An arginine stood at one end of the site, a positive charge on a surface otherwise made largely of β-strands bearing aliphatic and small polar side chains. The site belonged to a FixG Ig-like domain-containing protein from Pseudoalteromonas, and a 70-residue minibinder was modelled against it with two helices. Every structure and binding effect described here was computed, and none was measured.

Target sequence: MLTWLLQRTPIEVSVLRDRNALYRVNFEGLVENPYTLTIINKTQQLVHYRVAISGLDVAKLQSPQLTAVEAGQMKRIPVTVVADGYDLPNKLNALDFVSTAEEDHSIKASISSVFYRD

Starting binder sequence: NVLEALLELQELYEYVMEIVFYLARRGNEDAALILYEAFQEYLEERMEEIEEEEEEEEEEARRAAAAAAQ

In silico complex, binder last:
Amino acid sequence: MLTWLLQRTPIEVSVLRDRNALYRVNFEGLVENPYTLTIINKTQQLVHYRVAISGLDVAKLQSPQLTAVEAGQMKRIPVTVVADGYDLPNKLNALDFVSTAEEDHSIKASISSVFYRD
Amino acid sequence: NVLEALLELQELYEYVMEIVFYLARRGNEDAALILYEAFQEYLEERMEEIEEEEEEEEEEARRAAAAAAQ
């Protein structure tokens, strides 16, 4: 992992929207956890970020495909992670959010979070 | 400074989440959940403060630009 790449990576902070309802069950009976990701573009150029999840193969991410962030600006992105509760081994399940710059795929950052199942 | 506040928050976030995962891996999911929920409440409050600071910095910049123009 290269130092200059880390200096150009976004910063992500995961925030669940409602503490009393860390999750919800949708019409299909699937568990959803909402998050707000914060991406900061520390570069001198407009960057388009792509967000993905890793570390929890049974879950799927619902997010915009690309998010444009102006140089030196930050943007908050609401995202939702969805999984079938029966496929989750634990009450708290680890996952990572990975942000990658579309313009340079070697520029990426990750932040650890959890997926809560009742 | 908003950027500085966010970098400090990210460091704290990483530290707290390591503790959450440690507790969960040792089978203490209830303690992990309690810490996670408390930390999420802190994060929500802290992000609101940072957003307010960002608004203040932007307003100060607009006033400075207007003053320099006239």

In the starting model, the binder's Glu51 formed a salt bridge with that arginine, the target's Arg76. Each trial mutated the working design, the best binder up to that point, which changed only when a variant surpassed it.

The first trial, p.Gln40Ile + p.Glu44Trp, altered the binder's second helix, where Gln40 hydrogen-bonded to the backbone of target Ser14 and Leu16, and Glu44 touched target Val15. According to the structural model, the pair decreased binding. The tryptophan reached target Leu16, Arg17 and Asp18, but the isoleucine kept only a nonpolar contact with Leu16. The added surface may not have repaid the glutamine's lost hydrogen bonds.

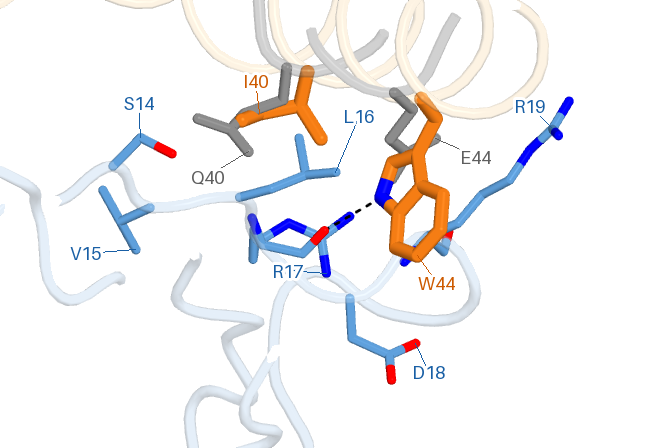
The mutations p.Gln40Ile + p.Glu44Trp beside target Ser14 to Arg19, with old side chains gray, new ones orange and target residues blue. Each close-up shows one of several predicted models, with close polar atoms joined by dashes; the text follows the consensus of the predictions, so the two can differ.

In p.Phe21Met + p.Glu37Ala, the original phenylalanine lay against target Ala94 and Ser112 to Val114, and the glutamate against target Arg19 and Leu22. Relative to the working design, the variant was a better predicted binder, and it took over that role. Met21 reached target Leu92 and Asn93 while keeping Ala94 and Val114; Ala37 made no lasting contact. A flexible chain may have fitted this patch better than a rigid ring, although neither mutation was tested alone.

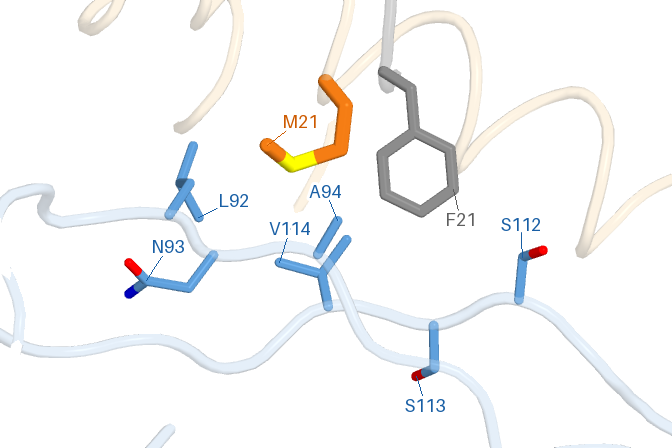
The mutation p.Phe21Met with target Leu92 to Ala94 and Ser112 to Val114.

The trial of p.Gln40Met + p.Met47Ile replaced residues resting on target Leu16 and Val15, respectively. The modelled interaction lost much of its strength. The binder shifted, bringing Met40 to target Ser14 and Ile47 to target Arg76, while its Leu7 and Leu9 left target Ile11 and Val13. The pair apparently disturbed the seating of both helices.

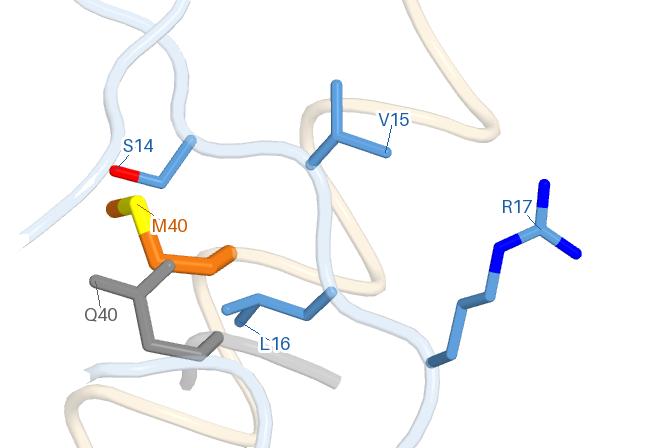
The mutation p.Gln40Met with target Ser14 to Arg17.

Next, p.Ala5Glu + p.Gln40Glu added negative charge at an alanine with no stable target contact and at the glutamine beside target Leu16. In the model, binding decreased sharply, and the binder could not be placed reliably. Glutamate lacks glutamine's hydrogen-bond donor, a possible handicap beside backbone carbonyls, but the alanine's replacement could also have contributed.

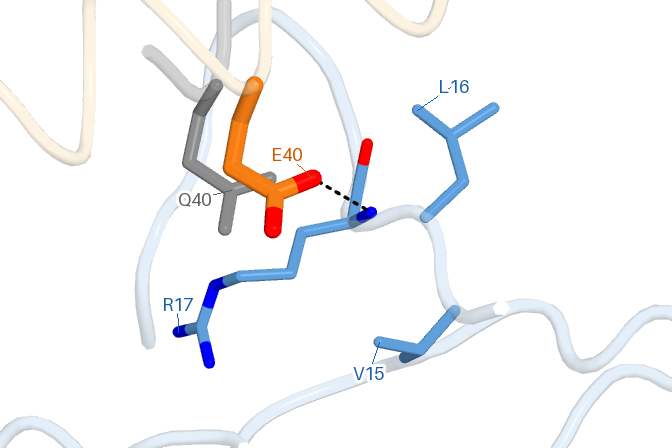
The mutation p.Gln40Glu with target Val15, Leu16 and Arg17.

With p.Leu7Phe + p.Glu29Ser, the trial changed a leucine touching target Ile11 and a glutamate hydrogen-bonded to the backbone of target Lys91. The result was predicted to be a far poorer binder than the working design. Its position was uncertain, so crowding by the ring could not be distinguished from loss of the glutamate's bond.

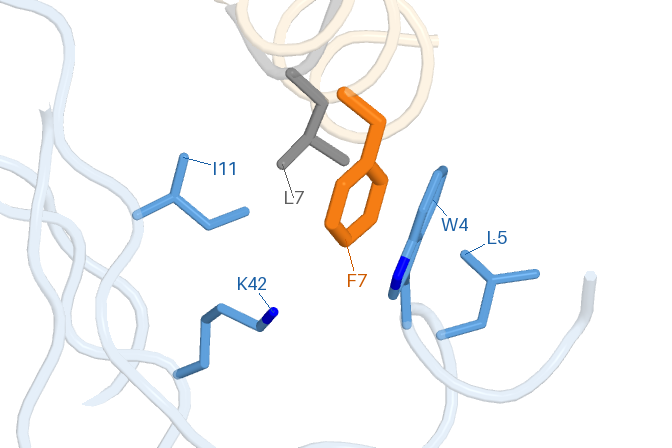
The mutation p.Leu7Phe with target Trp4, Leu5, Ile11 and Lys42.

The pair p.Leu6Phe + p.Tyr36Asp addressed two hydrophobic patches: the leucine met target Ile40 and Met74, and the tyrosine covered target Leu22, Leu92 and Val114. The computed interaction weakened greatly. Asp36 gained a salt bridge to target Arg17 and a hydrogen bond to target Tyr116, while Phe6 spread toward target Glu12, Ser14 and Thr38. The new polar bonds probably could not compensate for the uncovered nonpolar surface and the rearranged first helix.

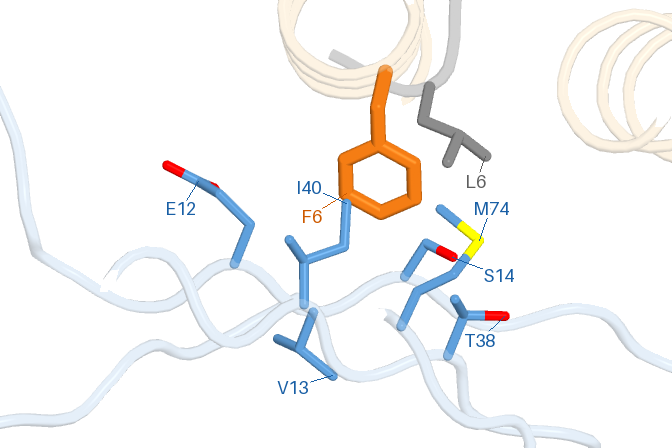
The mutation p.Leu6Phe with target Glu12 to Ser14, Thr38, Ile40 and Met74.

Before p.Met17Gln + p.Glu51Asp, the methionine touched target Val114 and the glutamate paired with target Arg76. According to the model, the mutations decreased binding. Both contacts survived, but the binder's Leu6 left target Ile40, and its Glu14 lost a hydrogen bond to the backbone of target Ser112. A more polar neighbour for the valine, or a shorter reach to the arginine, may have loosened the fit.

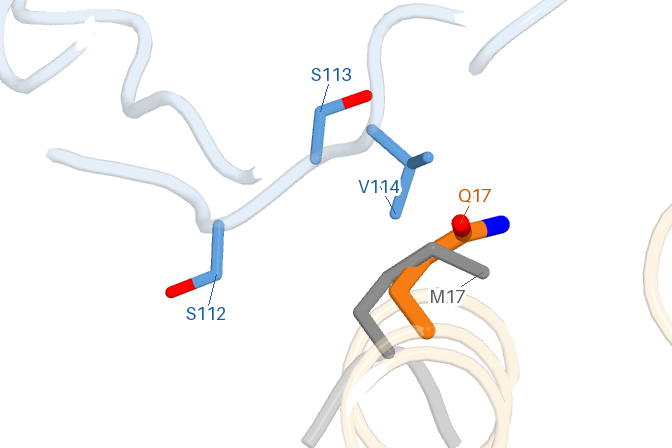
The mutation p.Met17Gln with target Ser112, Ser113 and Val114.

The triple p.Met21His + p.Gln40Glu + p.Glu44Arg replaced the methionine spanning target Leu92 to Ala94 and Val114, along with two residues against target Leu16. Compared with the working design, this made a poorer predicted binder. His21 retained only target Ala94. Glu40 and Arg44 both hydrogen-bonded to the backbone of target Leu16, but Arg44 lay near the like charge of target Arg19. Reduced packing and repulsion were both plausible costs.

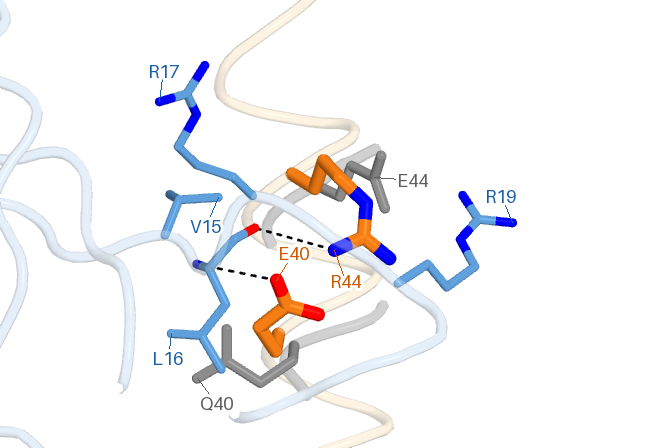
The mutations p.Gln40Glu + p.Glu44Arg with target Val15, Leu16, Arg17 and Arg19.

In p.Leu3Glu + p.Ile50Asp, acids replaced a leucine against target Ile40 and an isoleucine that only grazed target Arg76. The interaction was predicted to lose a great deal of strength. Glu3 remained against target Ile40, and Asp50 formed no salt bridge with the arginine. Charge beside a nonpolar residue may have been costly, as may aspartate's poor helix propensity.

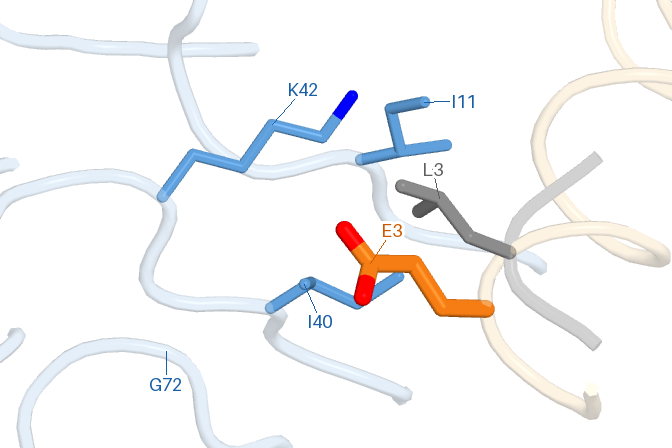
The mutation p.Leu3Glu with target Ile11, Ile40, Lys42 and Gly72.

The next trial combined p.Tyr13Glu + p.Ala32Leu + p.Glu44Gln. The tyrosine had touched target Ser14 and Ile111 and hydrogen-bonded to Ser113, the alanine had brushed target Leu92, and the glutamate had met target Leu16. Modelled binding decreased steeply. No dependable arrangement emerged, leaving no contacts from which to apportion the loss.

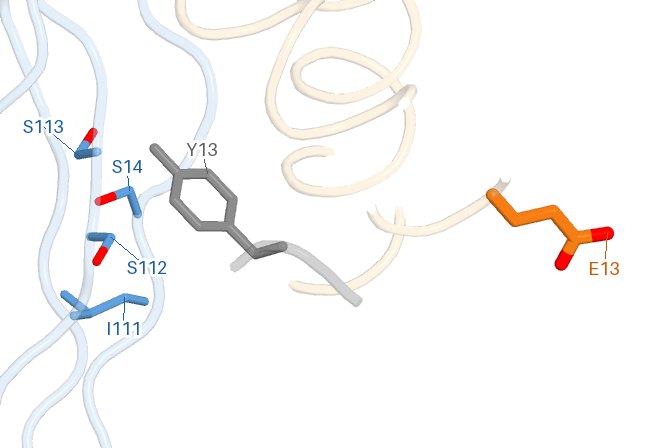
The mutation p.Tyr13Glu, overlaid on the earlier pose, with target Ser14 and Ile111 to Ser113.

For p.Leu3Phe + p.Glu41Lys, the original leucine touched target Ile40, and the glutamate had no regular partner on the target. The variant was predicted to be a roughly equivalent binder, and the working design stayed as it was. Phe3 added target Met74, Lys41 remained free, and the binder's Leu43 lost target Val15. This edge of the interface seemed to tolerate a ring without rewarding it.

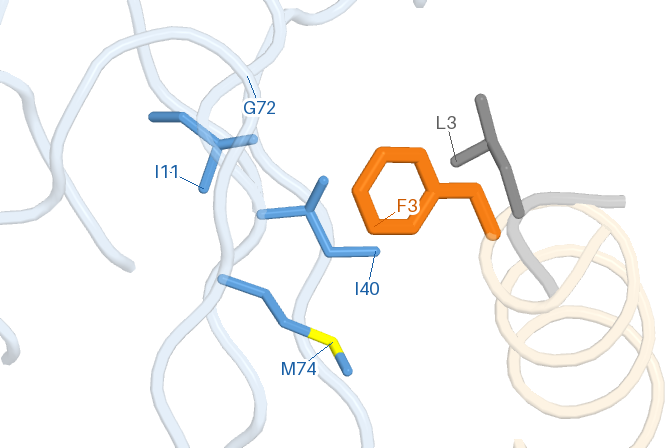
The mutation p.Leu3Phe with target Ile11, Ile40, Gly72 and Met74.

The trial of p.Tyr13Asn + p.Leu33Met + p.Glu54Tyr spanned the site. The tyrosine met target Ser14, Ile111 and Ser113; the leucine met target Leu92 and Tyr116; and the glutamate touched target Met74 and paired with Arg76. The predicted interaction gained strength, and all three mutations were carried forward. Asn13 hydrogen-bonded to the backbone of target Ser112, and Met33 kept the leucine's partners. Tyr54 gave up the salt bridge, but lay against target Ile40 and Met74 and bonded to the Gly72 backbone. A compact amide at the strand and a ring over nonpolar residues could each have helped.

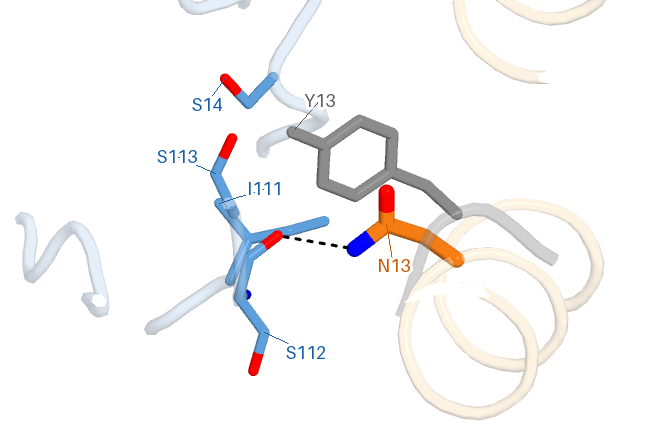
The mutation p.Tyr13Asn with target Ser14 and Ile111 to Ser113.

In p.Leu6Ile + p.Met21Ile + p.Glu44Lys, the outgoing leucine touched target Ile11 and Ile40, the methionine target Leu92 to Ala94, and the glutamate target Val15. According to the structural model, binding fell greatly. Positions 6 and 44 kept their partners, whereas Ile21 met target Ala94 and Val114 but missed Leu92 and Asn93. A shorter, β-branched chain may have fitted poorly, though the contacts scarcely explained so large a loss.

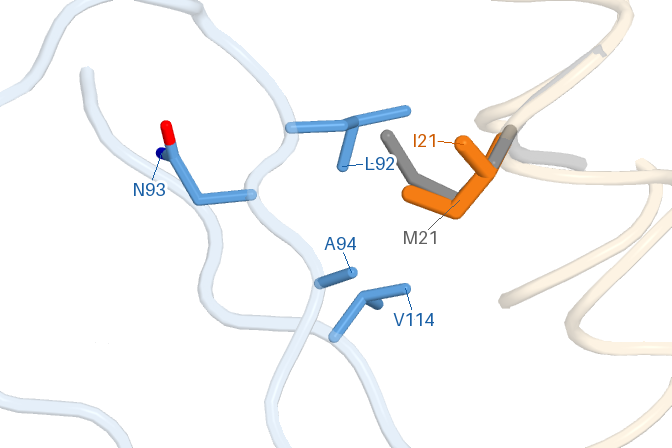
The mutation p.Met21Ile with target Leu92 to Ala94 and Val114.

The pair p.Gln10Ala + p.Glu29Pro removed a glutamine that touched target Ile11 and Ile111 and bonded to the Glu12 backbone, together with a glutamate against target Lys91. Relative to the working design, it gave a much poorer predicted binder, with no trustworthy placement. Alanine could not supply the side-chain hydrogen bond, and proline may have altered the start of the second helix.

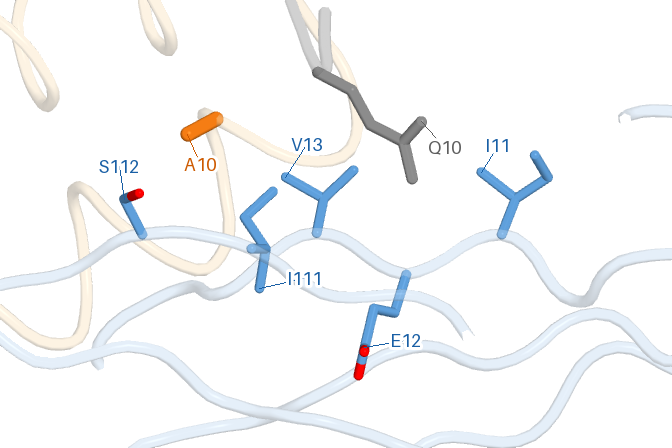
The mutation p.Gln10Ala, overlaid on the earlier pose, with target Ile11 to Val13, Ile111 and Ser112.

With p.Glu29Arg + p.Tyr36Leu, the trial replaced the glutamate at target Lys91 and a tyrosine that covered target Leu16, Leu22 and Val114 while bonding to the Val114 backbone. The computed interaction lost considerable strength. Leu36 lacked both that bond and the Leu22 contact, suggesting that hydrophobicity alone was insufficient there. Arg29 stayed against target Lys91, perhaps adding an electrostatic penalty.

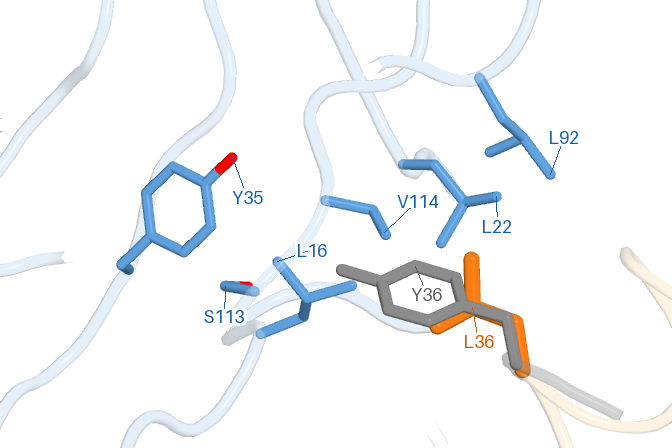
The mutation p.Tyr36Leu with target Leu16, Leu22, Tyr35, Leu92, Ser113 and Val114.

In p.Gln10Arg + p.Glu58Arg, arginines replaced the glutamine bonded to the backbone of target Glu12 and a glutamate that just reached target Gly72. According to the model, the pair increased binding, and the variant became the working design. Arg10 preserved the glutamine's contacts and added a hydrogen bond to the backbone of target Ser110, while Arg58 bonded to that of target Gly72. Long donors reaching backbone carbonyls offered a likely explanation, although their separate contributions were unknown.

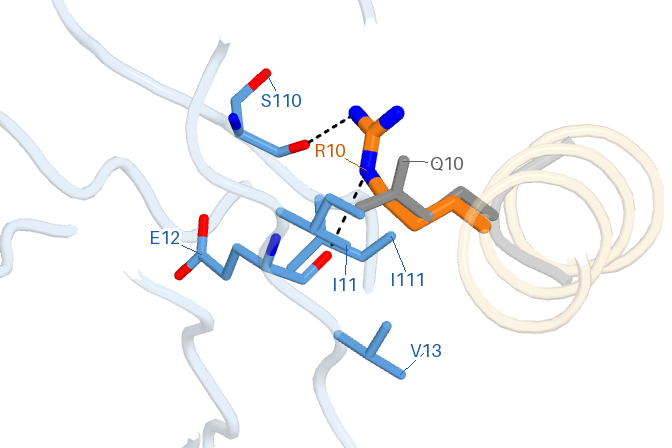
The mutation p.Gln10Arg with target Ile11 to Val13, Ser110 and Ile111.

The trial of p.Gln40Glu + p.Ala67Gly changed the glutamine, here bonded to the backbone of target Leu16, and an alanine away from the interface. The variant was predicted to be a far poorer binder than the working design and could not be positioned with confidence. Glycine can weaken a helix, but its distance from the site made the glutamate the likelier cause.

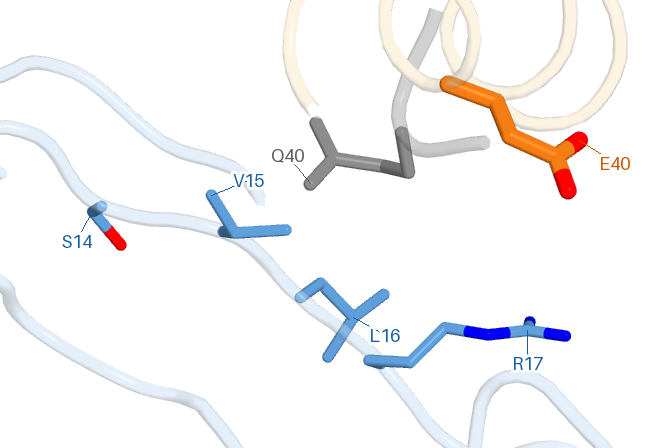
The mutation p.Gln40Glu, overlaid on the earlier pose, with target Ser14 to Arg17.

Before p.Arg10Ala + p.Glu14Lys, the arginine bridged the backbones of target Glu12 and Ser110, and the glutamate bonded to both the backbone and side chain of target Ser112. The modelled interaction weakened drastically, and its geometry became uncertain. Alanine has no side-chain donor and lysine no side-chain acceptor, so this network was probably dismantled.

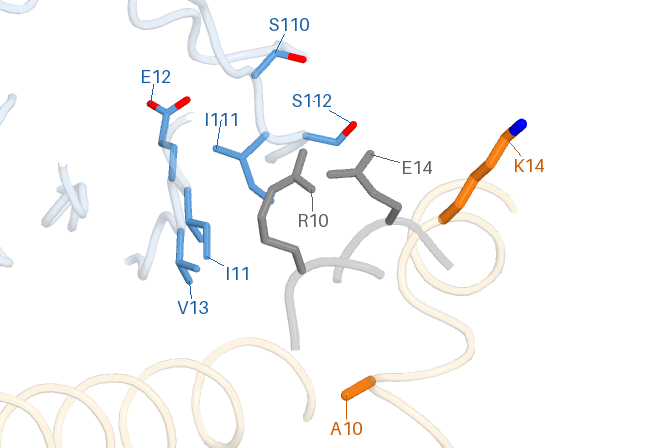
The mutations p.Arg10Ala + p.Glu14Lys, overlaid on the earlier pose, with target Ile11 to Val13 and Ser110 to Ser112.

The triple p.Met17Val + p.Gln40Glu + p.Leu43Lys replaced a methionine against target Ser112 and Ser113, the glutamine bonded to target Leu16, and a leucine on target Val15. According to the structural model, binding decreased greatly, and no reliable complex resulted. Neighbouring charges against nonpolar residues may have been unfavorable, and valine may have been too short to replace methionine.

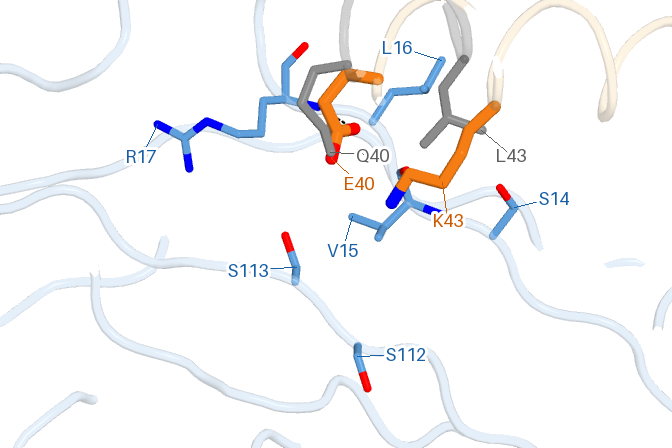
The mutations p.Gln40Glu + p.Leu43Lys, overlaid on the earlier pose, with target Ser14 to Arg17, Ser112 and Ser113.

The best design overall therefore carried p.Gln10Arg + p.Tyr13Asn + p.Phe21Met + p.Leu33Met + p.Glu37Ala + p.Glu54Tyr + p.Glu58Arg. Its interface was modelled with confidence, and it was predicted to bind far better than the starting design.

Final binder sequence: NVLEALLELRELNEYVMEIVMYLARRGNEDAAMILYAAFQEYLEERMEEIEEEYEEEREEARRAAAAAAQ

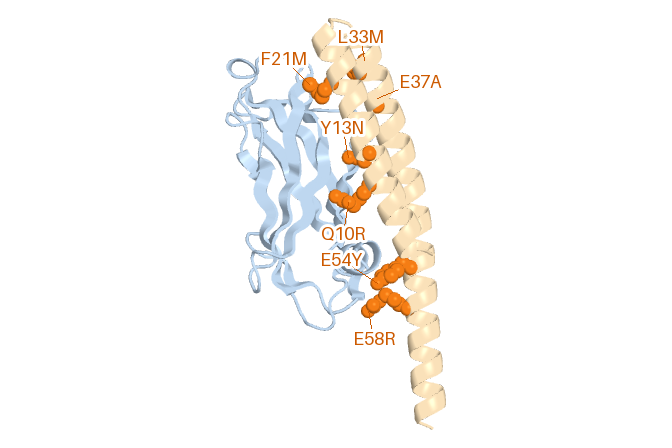
The whole final complex, with the target pale blue, the binder pale orange and side chains that differ from the start as orange spheres.

The predictions favored a binder whose side chains hydrogen-bonded to the target's exposed backbone. The binder's Arg10 served target Glu12 and Ser110, its Asn13 and Glu14 served Ser112, and its neutral Gln40 served Leu16. Its Tyr36 combined a ring for hydrophobic cover with a hydroxyl for the backbone of target Val114, while its Tyr54 and Arg58 converged on target Gly72.

Around those bonds, the models favored nonpolar packing: leucines at binder positions 6, 7 and 43 for target Ile11, Ile40 and Val15, and flexible methionines at 17, 21, 33 and 47, with Met21 reaching target Leu92 to Ala94. The binder's Glu51 supplied the counter-charge for target Arg76. Since mutations always came in groups, the cautions remained inferences: the predictions disfavored alanine at binder position 10, any tested replacement of Tyr36 or Gln40, β-branched residues in place of the methionines, and new charges against the target's nonpolar patches or beside its like charges.